# Substitutions in a minibinder against a mycobacterial heme-binding protein

The target was a heme-binding protein from an unclassified Mycobacterium.

Target sequence: MMAGAVVLGGGAAAAQPPAPPPPAPPNCSPADWAGVRAGVAAAVSAYLYTHPPVNDFFATLKGQSREEMRPQVQQYMDANPQVRSELEAIRKPATDFLDRCR

Starting binder sequence: SDILDDVEDAMKGELALARGFVRYVAQPGVVATLRMIEDAVVKKFGADPELREELIRLLRRFIERREGEPRLRENVEIARAILARLEEIRAQ

Here is the predicted structure of the unmutated complex.
Amino acid sequence: MMAGAVVLGGGAAAAQPPAPPPPAPPNCSPADWAGVRAGVAAAVSAYLYTHPPVNDFFATLKGQSREEMRPQVQQYMDANPQVRSELEAIRKPATDFLDRCR
Amino acid sequence: SDILDDVEDAMKGELALARGFVRYVAQPGVVATLRMIEDAVVKKFGADPELREELIRLLRRFIERREGEPRLRENVEIARAILARLEEIRAQ
């Protein structure tokens, strides 16, 4: 309850129904984001498990910095548009969350 | 979120992945994607008995709690299909 106590102190509960509160913001808490991330990670793990060439590609990146990895990932996805499309579909709940919750 | 973050997260402990997957099943707009990865999910989560049992437990709870929600009807149908396949693996 944000500081609405002045109105509550009036005790005039019977005069008219209160306006409904504005709709709650969509579930955008840090816990909600963590849940979305966990879901995407689980789906990605299943995808990699059944697509060994993709899993092997990501395995070759271990130990590199993110700056070193990104151009290789971009090159790989450009060369493998089906993989790019499928992983983008899998990751959509996270991108939708960010678009909605910013 | 970066694909590299999601790949890194996918390497986390296996029981966390089972819990994560059930949250994924509950997401709006994932039905087509769930159908695309159903076989992968069954293979990944069915291969390890501990992971398989945890996902079975979580899917049963998801279905029980959410099957009355019309917006999730197809999500629940896919969850039931995955559950049945995991239970078949258990019986072997």
């Amino acid at each position: 309850m944000m500081a609405g106590a002045v109105v509550l102190g009036g005790g005039a509960a019977a005069a008219q129904p209160p306006a409904p509160p504005p709709p709650a913001p969509p579930n955008c808490s840090p816990a909600d984001w963590a849940g979305v991330r966990a879901g995407v990670a689980a789906a990605v793990s299943a995808y990699l498990y059944t697509h060994p060439p993709v899993n092997d590609f990501f395995a070759t990146l271990k130990g590199q910095s993110r700056e070193e990895m990104r151009p290789q990932v971009q090159q790989y996805m450009d060369a493998n548009p089906q993989v790019r499309s499928e992983l983008e579909a899998i990751r959509k709940p996270a991108t939708d969350f960010l678009d909605r919750c910013r | 979120s970066d694909i590299l973050d999601d790949v890194e997260d996918a390497m986390k402990g296996e029981l966390a992945l089972a819990r994560g997957f059930v949250r994924y099943v509950a997401q709006p707009g994932v039905v087509a994607t769930l159908r695309m990865i159903e076989d992968a999910v069954v293979k990944k989560f069915g291969a390890d008995p501990e992971l398989r049992e945890e996902l079975i437990r979580l899917l049963r709870r998801f279905i029980e709690r959410r099957e009355g929600e019309p917006r999730l009807r197809e999500n629940v149908e896919i969850a039931r299909a995955i559950l049945a396949r995991l239970e078949e693996i258990r019986a072997q």

All structures, and all effects of substitutions on binding, were computed rather than measured.

## D to A at position 9, A to G at position 40

In the starting binder, D9 formed a salt bridge with target R37, and A40 rested against target A46 and T50. Shortening both was predicted to leave binding about the same. A9 only grazed target A41, and G40 made slight contacts, but new packing by binder L17, T33 and I37 may have compensated. Neither substitution was kept.

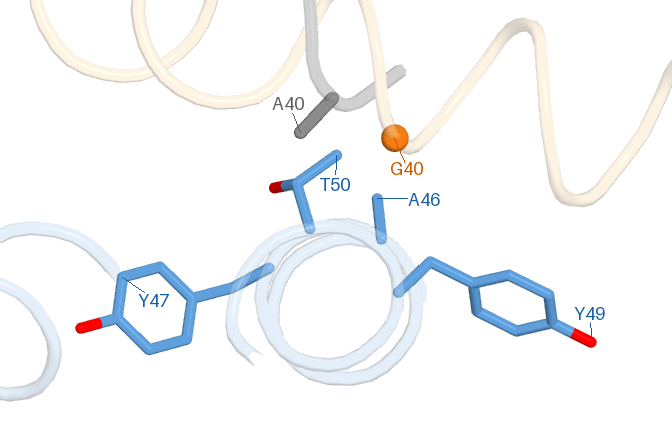
A to G at binder position 40 (old side chain gray, new orange), with target A46, Y47, Y49 and T50 (blue). The close-ups each come from a single predicted structure, whose polar contacts are dashed; some don't hold up in repeat predictions, and the text doesn't count them.

## Q to E at position 27, K to V at position 43

Binder Q27 lay against target P93, and K43 against target Y49 and T50. This design was expected to bind much like the parent sequence, which was retained. E27 and V43 kept the same partners, suggesting that neither contact required the original side chain.

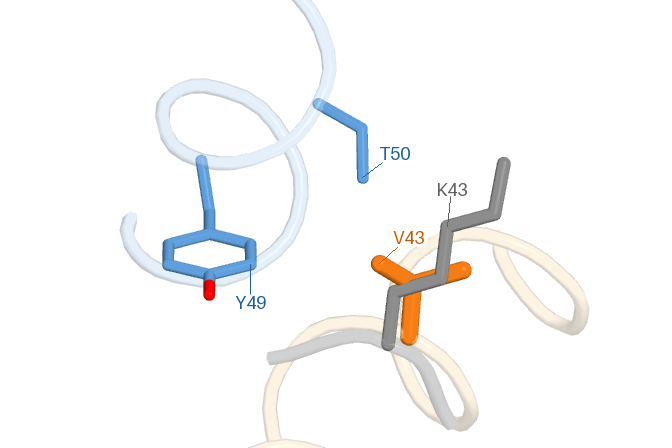
K to V at position 43, with target Y49 and T50.

## S to D at position 1, T to P at position 33

Binder S1 touched target W33 and made a backbone hydrogen bond to R91, while binder T33 contacted target I90. The substitutions were predicted to weaken binding and were dropped. D1 lost both interactions and merely brushed target R70, and P33 met target A89 and I90. The lost terminal contacts or helix strain from proline could have been responsible.

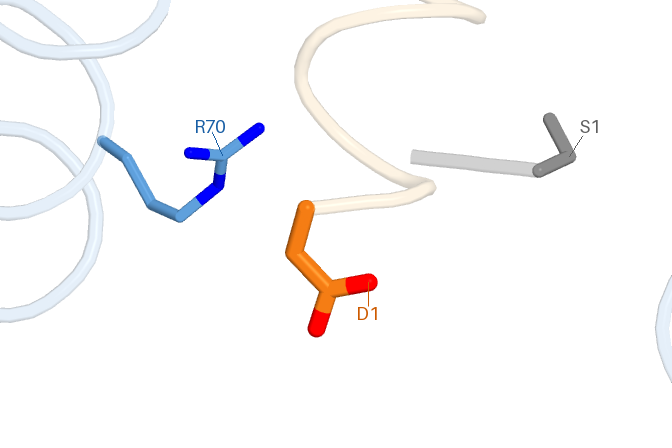
S to D at position 1 near target R70, with the old binder superposed on the new pose.

## R to H at position 23

In the binder's second helix, R23 lay against target G35. Histidine made little difference to predicted binding and was not adopted. It also covered G35, so the long, charged arginine appeared unnecessary there.

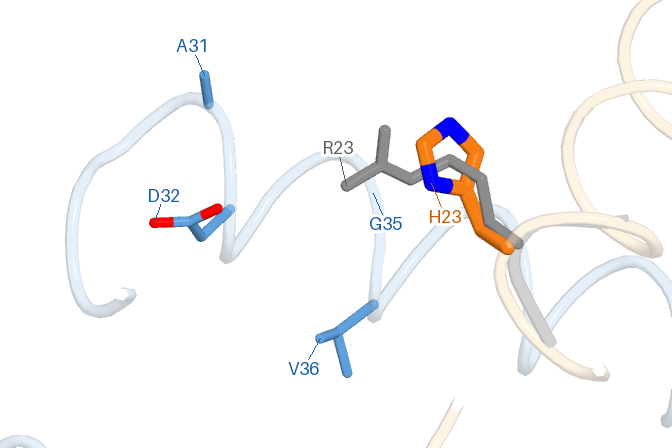
R to H at position 23, with target A31, D32, G35 and V36.

## E to L at position 8, G to A at position 20

Binder E8 formed a salt bridge with target R66, and G20 skimmed target A38, G39 and A42. The design was predicted to bind far more weakly and was discarded. L8 packed against target R66 and M69, A20 met target A38, and binder L4 and V7 lost target F58 and L48, respectively. Losing the charge pair or crowding the close approach at position 20 may have shifted the binder.

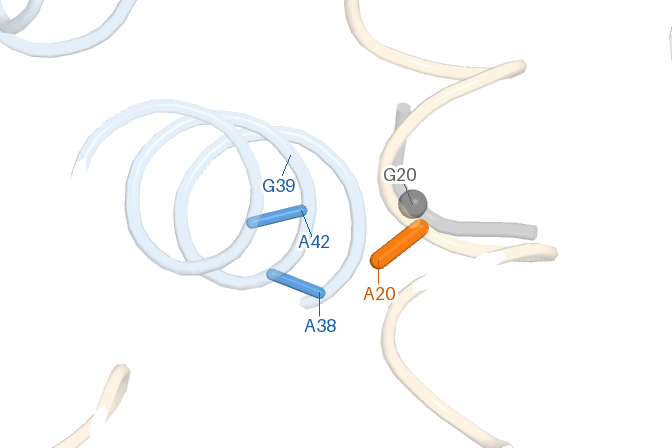
G to A at position 20, with target A38, G39 and A42.

## S to D at position 1, K to L at position 44

Binder S1 engaged target W33 and R91, and K44 lay along target A46 and Y49. Replacing both was predicted to diminish binding greatly, so the parent sequence stood. The complex could not be modelled reliably, leaving no contacts to explain the result.

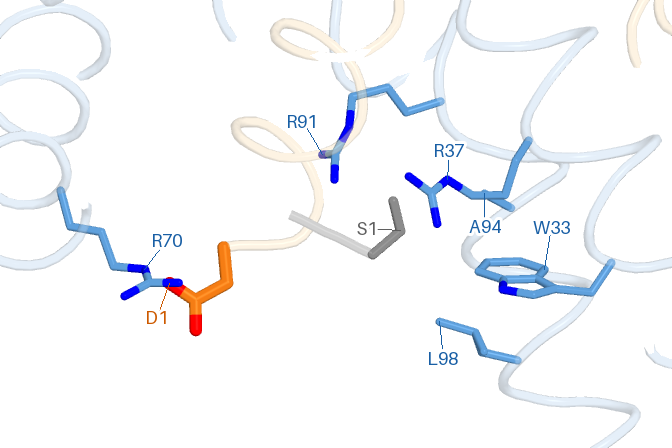
S to D at position 1, superposed on the earlier pose, with target W33, R37, R70, R91, A94 and L98.

## T to E at position 33

T33, in the binder's third helix, contacted target I90. The glutamate design was expected to be a weaker binder and was set aside. E33 touched target A89 instead, and its charge probably suited this nonpolar patch poorly.

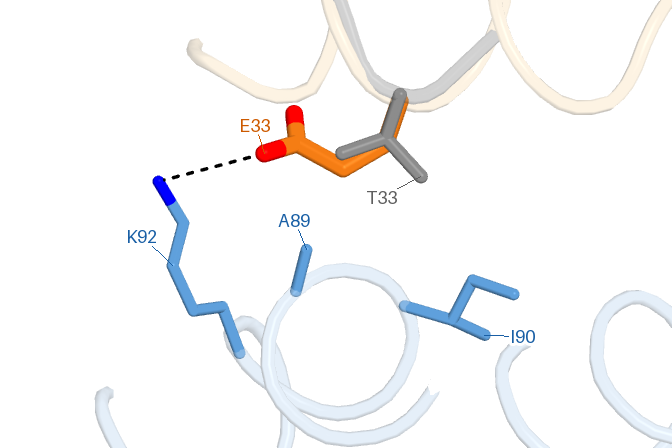
T to E at position 33, with target A89, I90 and K92.

## A to N at position 10, M to R at position 11

In the binder's first helix, A10 sat against target V44 and S45, and M11 against target K62. Together the substitutions were predicted to strengthen binding, and both entered the parent sequence. N10 retained only S45, and R11 had no stable partner, so the contacts did not explain the gain.

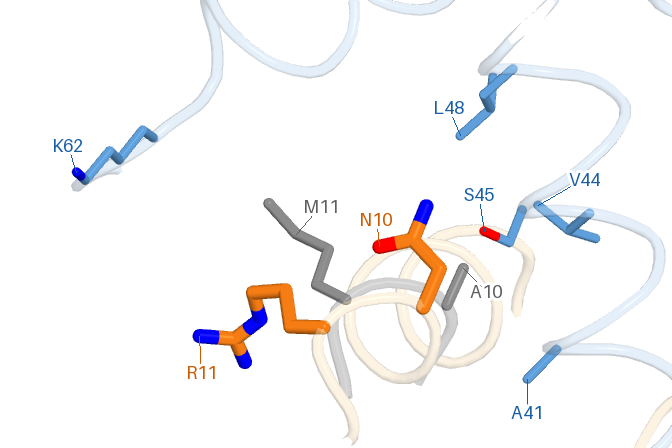
A to N at position 10 and M to R at position 11, with target A41, V44, S45, L48 and K62.

## E to G at position 14, R to H at position 23

Binder E14 occupied a loop without lasting target contact, and R23 touched target G35. Predicted to bind more tightly, this design became the parent sequence. H23 hydrogen-bonded to the target G35 backbone and packed against G35 and V36, while G14 had no steady partner. Because histidine alone had been neutral in an earlier background, glycine may have relaxed the loop and let H23 settle, although its effect was not isolated.

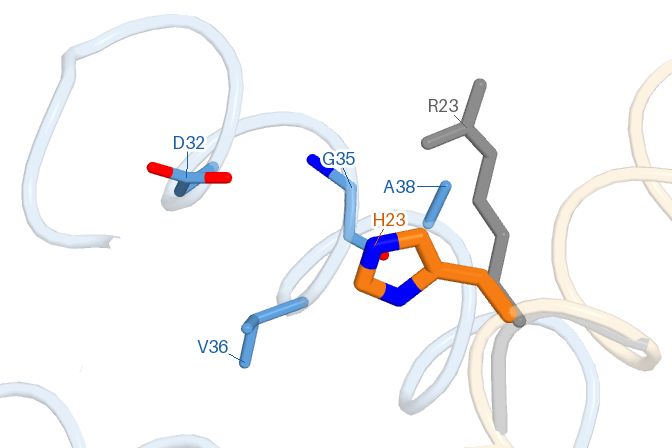
R to H at position 23, with target D32, G35, V36 and A38.

## D to E at position 5

Binder D5 formed a salt bridge with target R66. Lengthening it left predicted binding essentially unchanged, and aspartate stayed. E5 paired with target R37 instead, apparently trading one salt bridge for a comparable one.

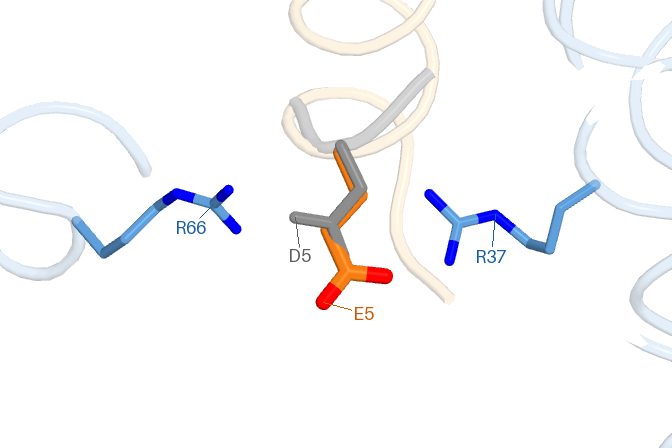
D to E at position 5, with target R37 and R66.

## D to A at position 5, T to I at position 33

Binder D5 paired with target R66, and T33 touched target I90. Weaker binding was predicted for this design, which was not carried forward. I33 reached target A89, I90 and K92, whereas A5 scarcely touched target R37 and R66. The missing salt bridge was a plausible cause, but isoleucine could also have contributed.

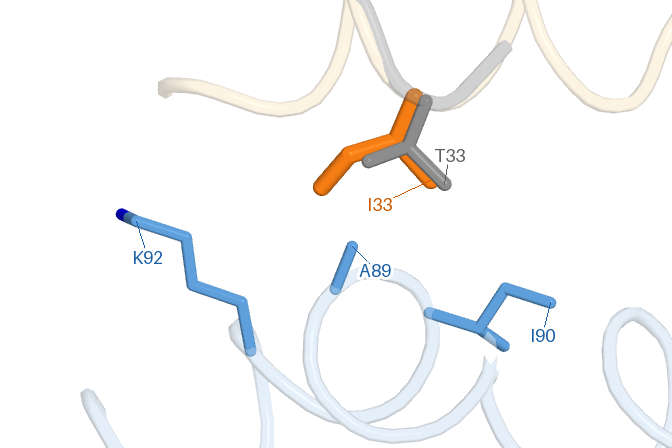
T to I at position 33, with target A89, I90 and K92.

## N to A at position 10

In the parent sequence, N10 touched and hydrogen-bonded to target S45. Restoring alanine was predicted to boost binding, and the substitution was kept. A10 packed against target V44 and S45, and binder L17 regained S45. A small, helix-favoring residue seemed more useful than the hydrogen bond, suggesting that R11 had driven the earlier paired gain.

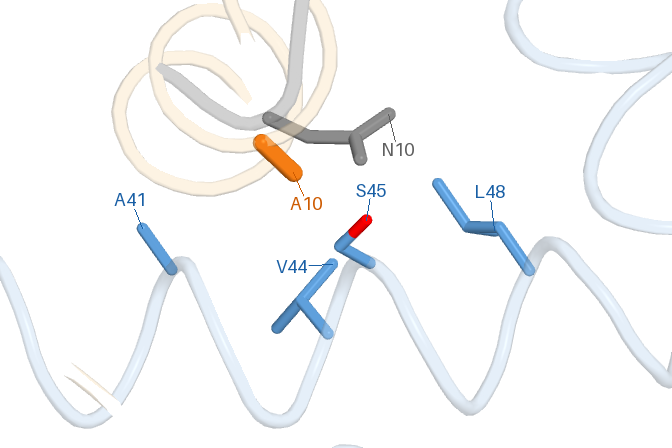
N to A at position 10, with target A41, V44, S45 and L48.

## V to G at position 41, K to R at position 43

Binder V41 hardly reached target A46, and K43 lay against target Y49 and T50. The design was expected to bind about equally well and was not adopted. G41 and R43 preserved those contacts, consistent with tolerant positions at the interface's edge.

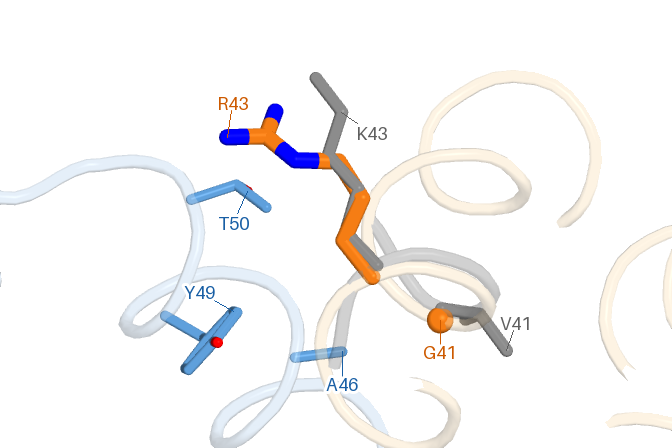
K to R at position 43 and V to G at position 41, with target A46, Y49 and T50.

## D to S at position 5, Y to F at position 24

Binder D5 paired with target R66, while Y24 covered target G39, V40, A43 and P93 and hydrogen-bonded to the I90 backbone. Predicted binding held roughly steady, and the parent sequence was retained. S5 hydrogen-bonded to R66, and F24 packed against G39, A43, I90 and P93. The ring apparently mattered more than its hydroxyl, and the loss of binder H23's hydrogen bond was also tolerated.

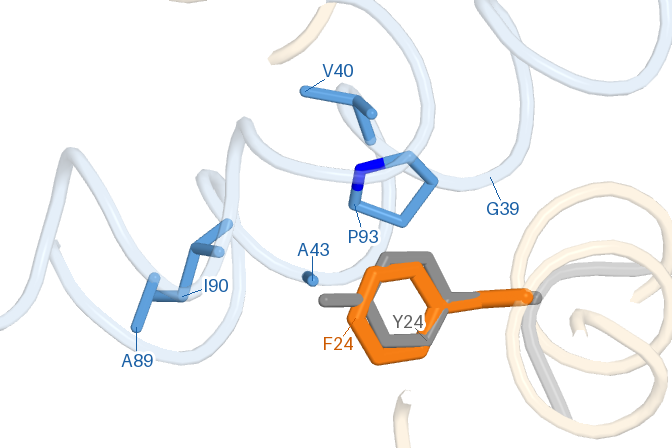
Y to F at position 24, with target G39, V40, A43, A89, I90 and P93.

## D to E at position 6

Binder D6 formed salt bridges with target R37 and R91 and touched V40. Glutamate was predicted to preserve binding but was not kept. E6 maintained the R91 bridge and V40 contact, which seemed sufficient.

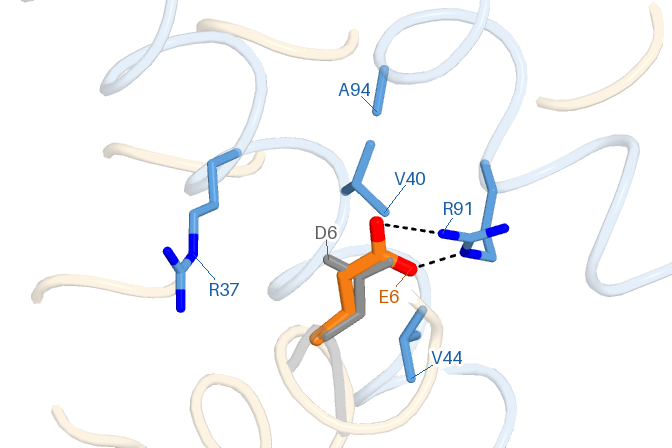
D to E at position 6, with target R37, V40, V44, R91 and A94.

## L to T at position 17, A to K at position 40

Binder L17 contacted target A42 and S45, and A40 faced target A46 and T50. The pair of substitutions was predicted to diminish binding and was rejected. T17 held only A42, K40 spread over target A46, Y47, T50 and H51, and binder K44 lost its hydrogen bond to S45. Reduced leucine packing or crowding by lysine may have outweighed the added contacts.

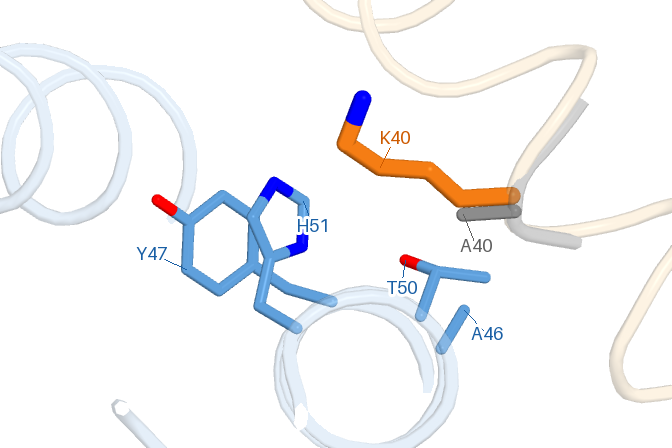
A to K at position 40, with target A46, Y47, T50 and H51.

## R to D at position 11, L to W at position 17

Binder R11 lightly touched target F58 and A59, and L17 rested on target A42 and S45. This design was expected to be a much weaker binder and was discarded. D11 gained a salt bridge with target K62 and W17 kept leucine's partners, so the contacts offered no clear explanation. Tryptophan's bulk or the charge reversal may have been unfavorable.

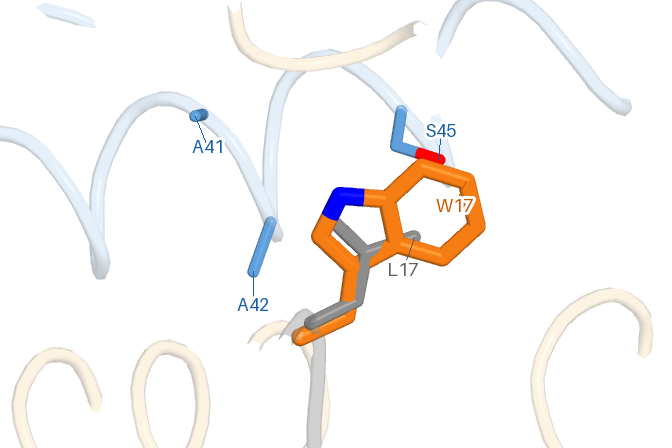
L to W at position 17, with target A41, A42 and S45.

## M to R at position 11, E to G at position 14, R to H at position 23

The best design carried these three substitutions. It was predicted to bind far more tightly than the starting binder, with a confidently modelled interface.

Final binder sequence: SDILDDVEDARKGGLALARGFVHYVAQPGVVATLRMIEDAVVKKFGADPELREELIRLLRRFIERREGEPRLRENVEIARAILARLEEIRAQ

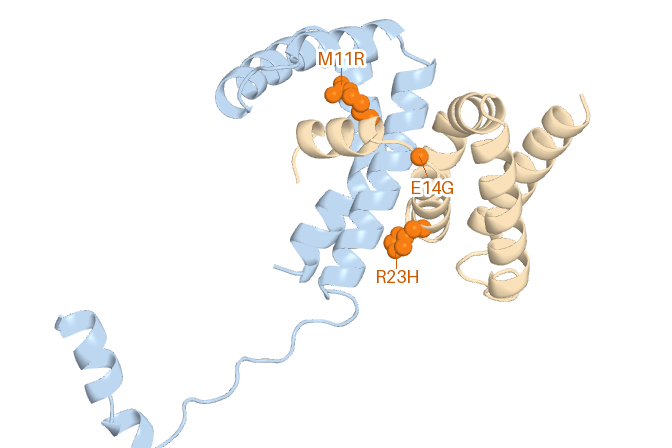
The final complex, with the target pale blue, the binder pale orange and side chains differing from the start as orange spheres.

The predictions favored a first helix combining nonpolar and acidic residues. Binder I3, L4 and V7, never varied, covered the patch around target F58, while acids at positions 2, 5, 6, 8 and 9 paired with target R37, R66, R70 and R91. Some of these salt bridges appeared dispensable, since designs with serine at 5 or alanine at 9 held level.

Elsewhere in the binder, the predictions favored alanine at 10, leucine at 17 and an aromatic ring at 24 against the target helix spanning G39 to S45, with T33, M36 and I37 around target I90. They also favored arginine at 11 and glycine at 14 together with histidine at 23, whereas positions 27, 41 and 43 tolerated change.

The predictions argued most directly against asparagine at binder position 10 and glutamate at 33. Aspartate at 1 or 11, alanine at 5 or 20, leucine at 8 or 44, threonine or tryptophan at 17, proline or isoleucine at 33, and lysine at 40 also warranted caution, although each appeared only in paired substitutions.